# Shaping a nanobody against a clostridial toxin

We start with a nanobody that sits with its three binding loops, CDR1, CDR2 and CDR3, against a toxin from Clostridia, or possibly one domain of it.

The target: MAWICDEDEVKDFLRRLHSILKSGDEKTTLVIVKENRPGDKTSKFMRQYNITSRIIYEELLKLDITNYSYTDYDDNPRYNGETVWIFGQIFEDIEVYIKLKIRDGRRTVVCLSFHEAEYDLDYPYL

The starting nanobody: QVQLVESGGGSVQAGGSLRLSCAASGQTSSIYAMGWFRQAPGKEREGVAALLLRDGSTYYADSVKGRFTVSLDNAKNTVYLQMNSLKPEDTALYYCAAANRRTSFRKLKSRADYWGQGTQVTVSA

Folding the sequences together gives this model.
């Protein structure tokens, strides 16, 4: 069940997110999940618009509190209880759905989704 | 509540220029995007240009790229549309629109929360 974190919690997540990304580059700090999914929307979107991991990395560095939409638990049974963070961004005139989590032990950002939003996103701090 | 008032329409010969203004009043701090639309007789209202207020990004319909420029005066809460090299096919009623929510230019028509009453632009051959 999705919820809205308070502003301080979102700012803390964004601070951690940007700190990790700035500690390296897209090859060392960003994992984009594209495997083992029939009809993987992120891979399809990346091919359709020639989006690279570097582009996603740069877009994630632009995120701020006004991009935040909601927080949820990962629906994958292997990661039950892990928190995921949903953001939205206008990229090349497309509202993009972005789903992220942080792996602190590996100091990596995991991008679970980066594709066109199928429904209008809400932005509680916009 | 936001109110939008357009001005600057008129008649001009082909090749001429006009500058449209859209003054916003009321709770304007919540506006995410402002844009211009036009409607010629017997046609659907179509997007012309938009500006996203947060980062100043601008978007244009292909038919007006290079001829029209959208800009913002934050101090006056006014968006302008500079229309150069006008053609008879630019003749239309021009509307200003604003959205309080994140939107792309493509979706601005359906996501706009406020519309002006329109200003007529007539371009004679």
């Amino acid at each position: 069940m999705a919820w809205i974190c308070d502003e301080d919690e979102v700012k803390d997540f964004l601070r951690r997110l940007h700190s990790i990304l700035k500690s390296g580059d897209e090859k060392t700090t960003l994992v984009i999940v594209k495997e083992n999914r029939p009809g993987d929307k992120t891979s399809k979107f990346m091919r359709q618009y020639n989006i690279t991991s570097r582009i996603i990395y740069e877009e994630l560095l632009k995120l701020d509190i006004t991009n935040y939409s909601y927080t949820d638990y990962d629906d994958n049974p292997r990661y039950n209880g892990e928190t995921v963070w949903i953001f939205g961004q206008i990229f090349e005139d497309i509202e993009v759905y972005i789903k992220l989590k942080i792996r602190d032990g590996r100091r990596t950002v995991v991008c679970l989704s980066f594709h066109e939003a199928e429904y209008d996103l809400d932005y509680p701090y916009l | 509540q936001v109110q939008l008032v357009e001005s600057g329409g008129g008649s001009v010969q082909a090749g001429g220029s006009l500058r449209l203004s859209c003054a916003a009043s009321g709770q304007t701090s919540s506006i995410y995007a402002m844009g211009w639309f036009r409607q010629a007789p017997g046609k659907e209202r179509e997007g012309v240009a938009a500006l996203l207020l947060r980062d100043g990004s601008t978007y244009y319909a292909d038919s007006v790229k290079g001829r029209f420029t959208v800009s913002l005066d934050n101090a006056k809460n006014t968006v302008y549309l500079q229309m150069n090299s006008l053609k008879p096919e630019d003749t239309a009623l021009y509307y200003c629109a604003a959205a309080n929510r994140r939107t792309s230019f493509r979706k601005l028509k359906s996501r706009a929360d406020y519309w002006g009453q329109g200003t007529q632009v007539t371009v004679s051959a």

The binder's L52 rests on target I90, and its Y32 on target L126. Its Y59 and residues 104 to 106 gather around target D93. Charge plays a part too: binder R54 pairs with target D64, and binder R111 with target E95 and D120.

All structures and effects here are a model's predictions, and real binding may differ. Each step modifies the best design so far and is compared with it.

## 1. R102→M

In CDR3, R102→M leaves predicted binding about the same, so we keep the starting design. Arginine hydrogen-bonds to the backbone of target T66 and touches target N67, I90 and Y123. Methionine trades T66 and N67 for target G88 and Q89, while binder R54 gains hydrogen bonds to target K62 and N67. Gains and losses may cancel.

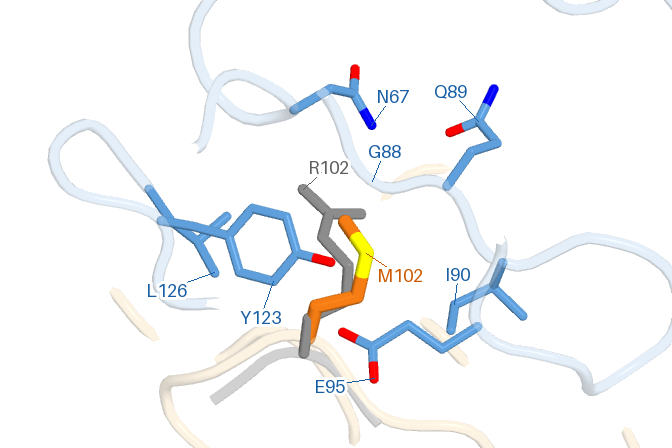
R102→M near target I90 and Y123, with the old side chain gray, the new one orange and target residues blue. Throughout, dashed lines are the polar contacts of just the one model drawn; the discussion ignores those that don't recur across predictions.

## 2. T103→S/S104→K

Together, T103→S/S104→K are predicted to diminish binding sharply. In CDR3, T103 grazes target I90 and S104 lies against target D93. The variant cannot be placed reliably, so contacts offer no explanation.

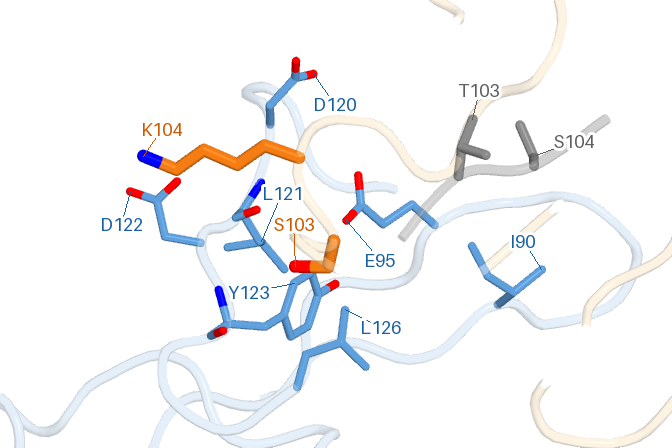
T103→S/S104→K laid onto the earlier design's pose, near target I90, E95 and Y123.

## 3. M34→V/R54→K

M34→V/R54→K is predicted to boost binding, and we carry both changes forward. Neither side chain at CDR1 position 34 makes lasting contact. In CDR2, lysine preserves arginine's salt bridge to target D64 and its contact with target T66. Unchanged contacts cannot tell us which change helps, or why.

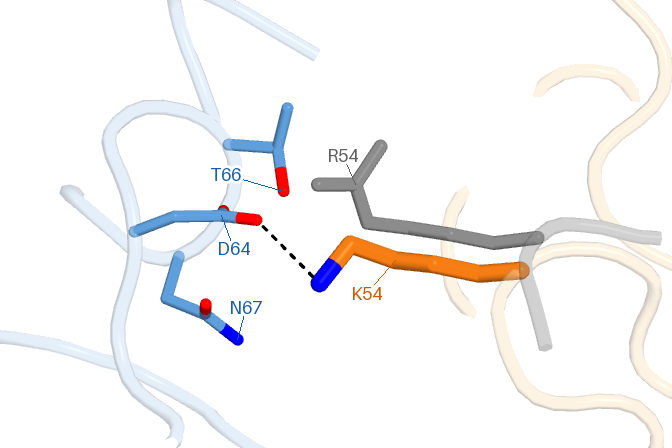
R54→K beside target D64, T66 and N67.

## 4. Y59→R/F105→W

With Y59→R/F105→W, predicted binding is greatly diminished. Beforehand, the CDR2 tyrosine leans on target D93 and the CDR3 phenylalanine hydrogen-bonds to it through the backbone. An arginine near an aspartate sounds attractive, yet this pair yields no trustworthy arrangement on the target.

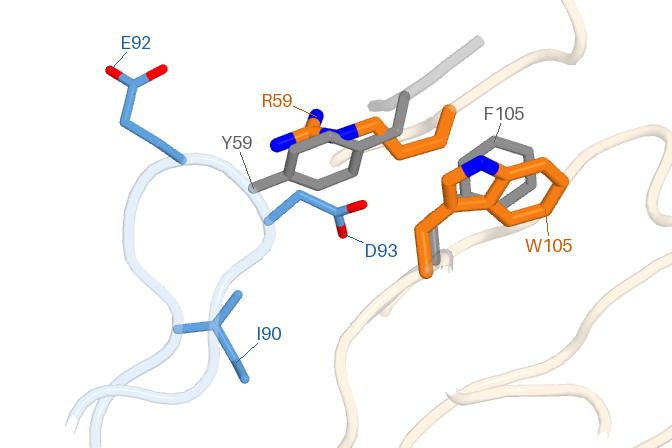
Y59→R/F105→W with target I90, E92 and D93.

## 5. R102→M

R102→M, now alongside binder V34 and K54, is predicted to boost binding and is kept. Methionine stays on target I90 and Y123 but lets go of target T66 and N67, which gain hydrogen bonds from binder K54. This suggests a division of labor, with lysine serving the polar helix residues and methionine the hydrophobic patch. The same change was neutral in step 1, so its value depends on the rest of the binder.

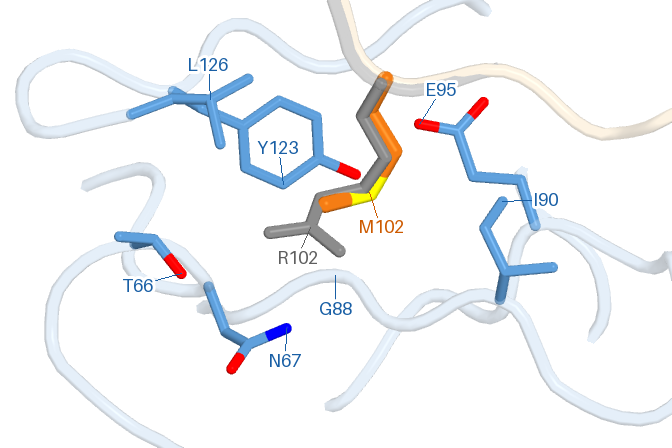
R102→M among target T66, N67, I90 and Y123.

## 6. A33→V/N100→G/S104→T/S110→E

A33→V/N100→G/S104→T/S110→E brings a predicted boost in binding and becomes the best design so far. Binder positions 33 and 110 make no stable contact either way, and 100 loses only a brush with target L126. Where serine 104 met target D93, threonine also reaches target I90 and I94, plausibly through its extra methyl group.

Elsewhere, binder R101 gains a salt bridge to target D120, binder M102 reaches target L126, and binder R111 loses its bridge to target E95. No single change can take the credit.

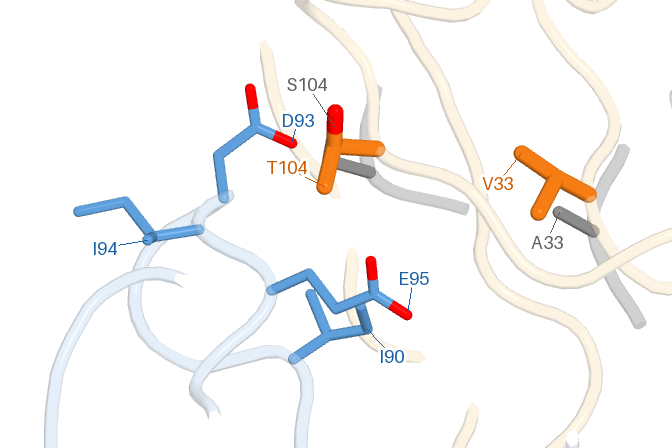
S104→T and A33→V, with target I90, D93 and I94.

## 7. L52→Y

In CDR2, L52→Y is predicted to diminish binding. Leucine nestles against target I90, whereas tyrosine merely skims target D93. Binder R106 gains a hydrogen bond, but binder R101, M102 and T104 lose their respective links to target D120, L126 and I90. The larger ring may unsettle the neighboring CDR3.

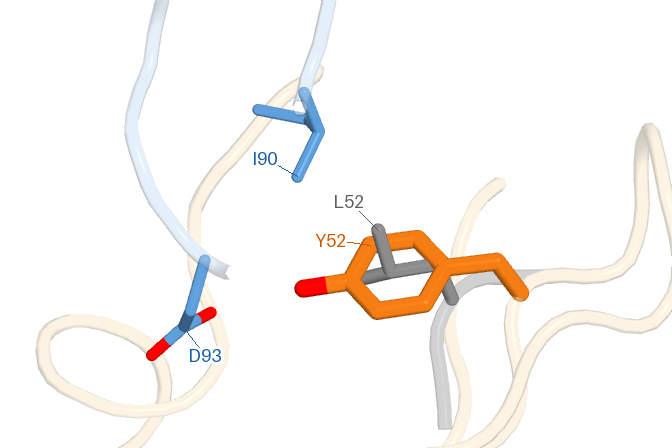
L52→Y beside target I90 and D93.

## 8. V33→A/V34→M/G100→N/M102→R

Restoring starting residues through V33→A/V34→M/G100→N/M102→R is predicted to diminish binding heavily. The first three positions have no persistent contact before or after. Arginine 102 regains the backbone of target T66 but loses target L126, and binder R101's bridge to target D120 disappears. Those losses may matter, as may effects on loop shape.

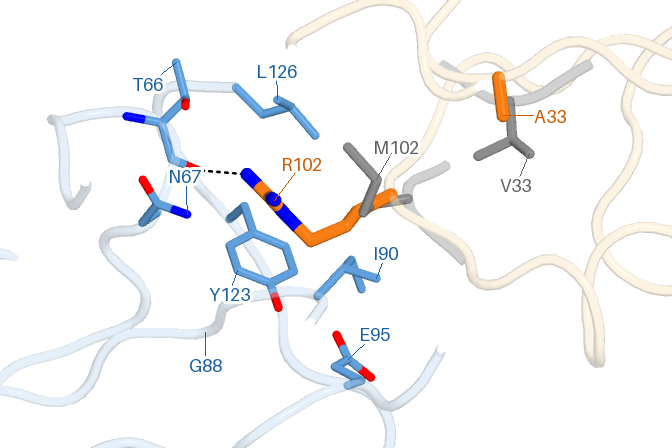
M102→R and V33→A, with target T66, I90, Y123 and L126.

## 9. F105→K

F105→K alone greatly diminishes predicted binding. The backbone hydrogen bond to target D93 survives, but other contacts shift. Binder M102 leaves target L126 and picks up target G88 and Q89, binder Y59 meets target I90, and binder R101 loses its bridge to target D120. Phenylalanine may help hold CDR3 in shape.

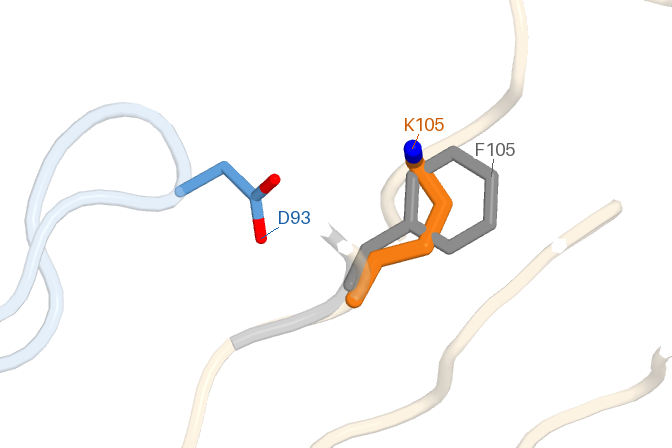
F105→K next to target D93.

## 10. K54→R/R101→G

Binding is predicted to diminish steeply with K54→R/R101→G. Arginine 54 keeps target D64 and N67, and exchanges a hydrogen bond to target T66 for bonds to target K62 and Q89. Glycine 101, lacking a side chain, forfeits both packing and charge pairing with target D120, and binder M102 slips off target L126. The new hydrogen bonds apparently do not compensate.

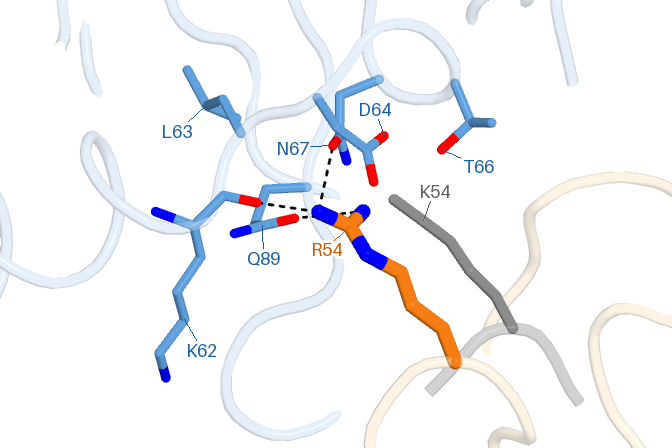
K54→R among target K62, D64, T66, N67 and Q89.

## 11. L52→Y/F105→W

For L52→Y/F105→W, the prediction is severely diminished binding. Tyrosine again abandons target I90, with the same CDR3 losses as in step 7. Tryptophan retains the backbone bond to target D93 and also presses against that residue. Still, the pair fares worse than L52→Y alone, suggesting that a bigger ring at 105 is a further burden.

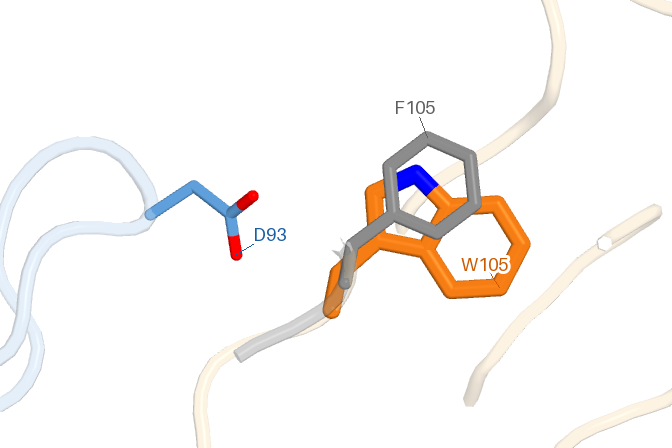
F105→W next to target D93.

## 12. K54→S/M102→I/T104→V/R111→I

K54→S/M102→I/T104→V/R111→I is predicted to diminish binding by a wide margin. It removes charges that paired with target D64 and D120, and reshapes two side chains lying on target I90. Lost salt bridges are a plausible cause, but there is no dependable structure to check.

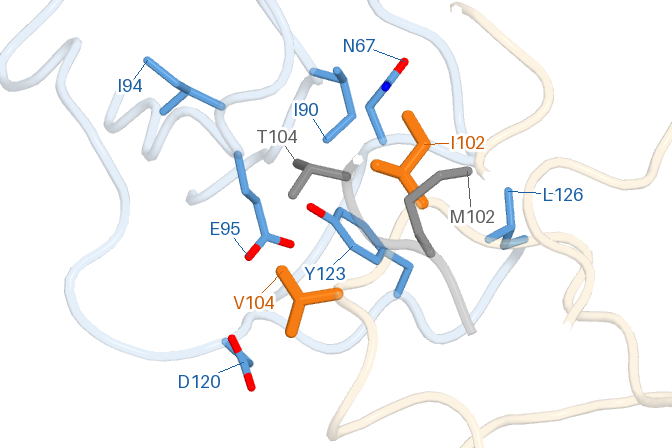
M102→I and T104→V, with target I90, I94, Y123 and L126.

## 13. M102→R

By itself, M102→R is predicted to diminish binding strongly. Arginine still covers target I90, Y123 and L126 and adds hydrogen bonds to target T66, yet binder R101's bridge to target D120 breaks. In this version of the loop, a charge on the hydrophobic patch may be costly and may disturb its neighbor. This change could suffice to explain step 8.

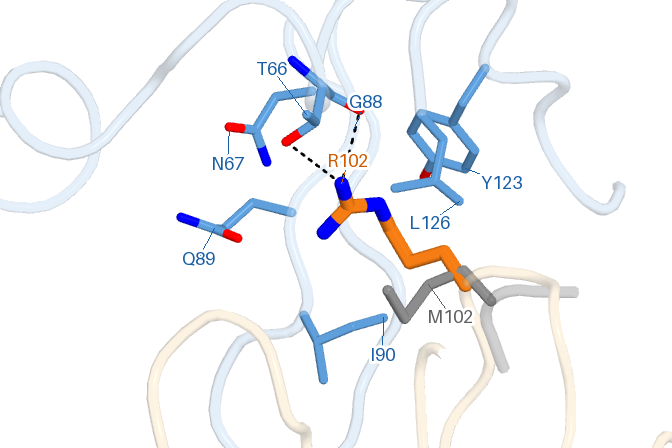
M102→R near target T66, I90, Y123 and L126.

## 14. Y32→V/K54→R/Y59→S/M102→K

Under Y32→V/K54→R/Y59→S/M102→K, expected binding diminishes drastically. The changes remove aromatic rings that rested on target L126, E92 and D93, swap the partner of target D64, and put a charge where methionine met target I90. The variant's placement is too uncertain to separate these effects.

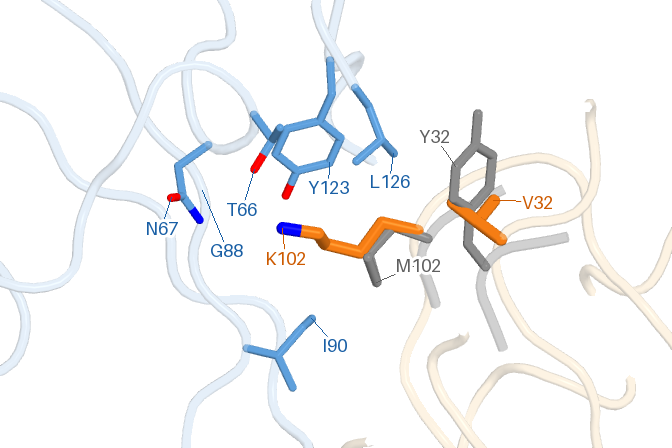
M102→K and Y32→V, with target I90, Y123 and L126.

## 15. Y32→T/T104→R

Y32→T/T104→R is predicted to diminish binding greatly. Binder Y32 lay against target L126, and binder T104 against target I90, D93 and I94. Arginine may be too long for that spot, as lysine may have been in step 2, but neither is tested alone and neither variant settles into a credible position.

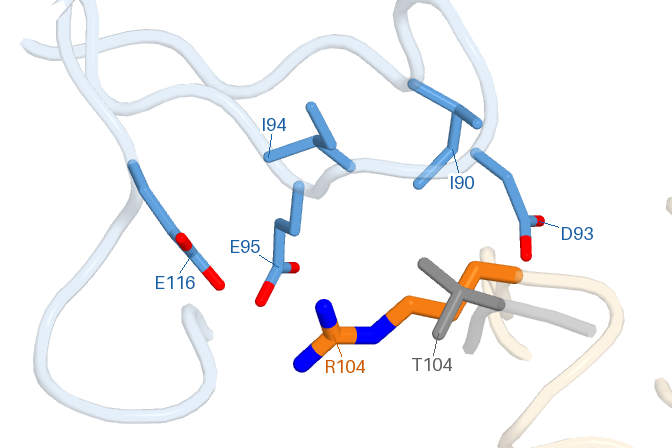
T104→R among target I90, D93 and I94.

## What this target wants

The best design overall comes from step 6 and carries A33→V/M34→V/R54→K/N100→G/R102→M/S104→T/S110→E. Together, these changes are predicted to boost binding greatly over the start, with a confidently modelled interface.

The final nanobody: QVQLVESGGGSVQAGGSLRLSCAASGQTSSIYVVGWFRQAPGKEREGVAALLLKDGSTYYADSVKGRFTVSLDNAKNTVYLQMNSLKPEDTALYYCAAAGRMTTFRKLKERADYWGQGTQVTVSA

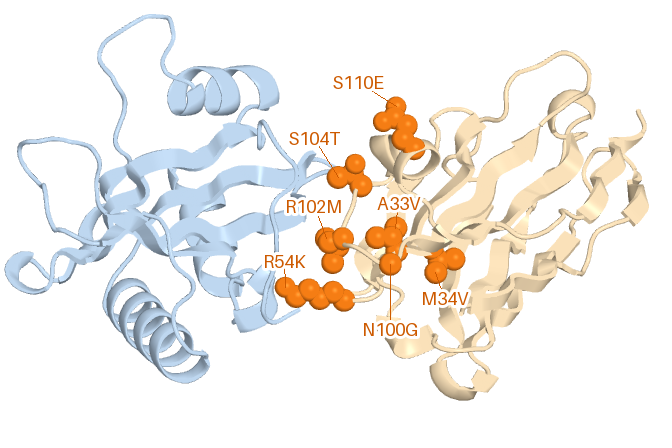
The final complex, with the target pale blue, the binder pale orange and side chains that differ from the start as orange spheres.

The predictions favor uncharged side chains of modest size around target I90: leucine at binder position 52, methionine at 102 and threonine at 104. Around that center they favor positive charges, with binder K54 facing target D64, binder R106 facing target E116, and binder R101, K107 and R111 facing target D120. The favored design also keeps tyrosines at 32 and 59, and phenylalanine at 105, whose backbone holds target D93.

They argue against tyrosine at binder position 52, lysine at 105 and a return to arginine at 102. Less certainly, since these came with other changes, they disfavor long positive side chains at 104, tryptophan at 105 and removal of the surrounding salt bridges. An extra hydrogen bond is worth judging by what the rest of the interface gives up for it.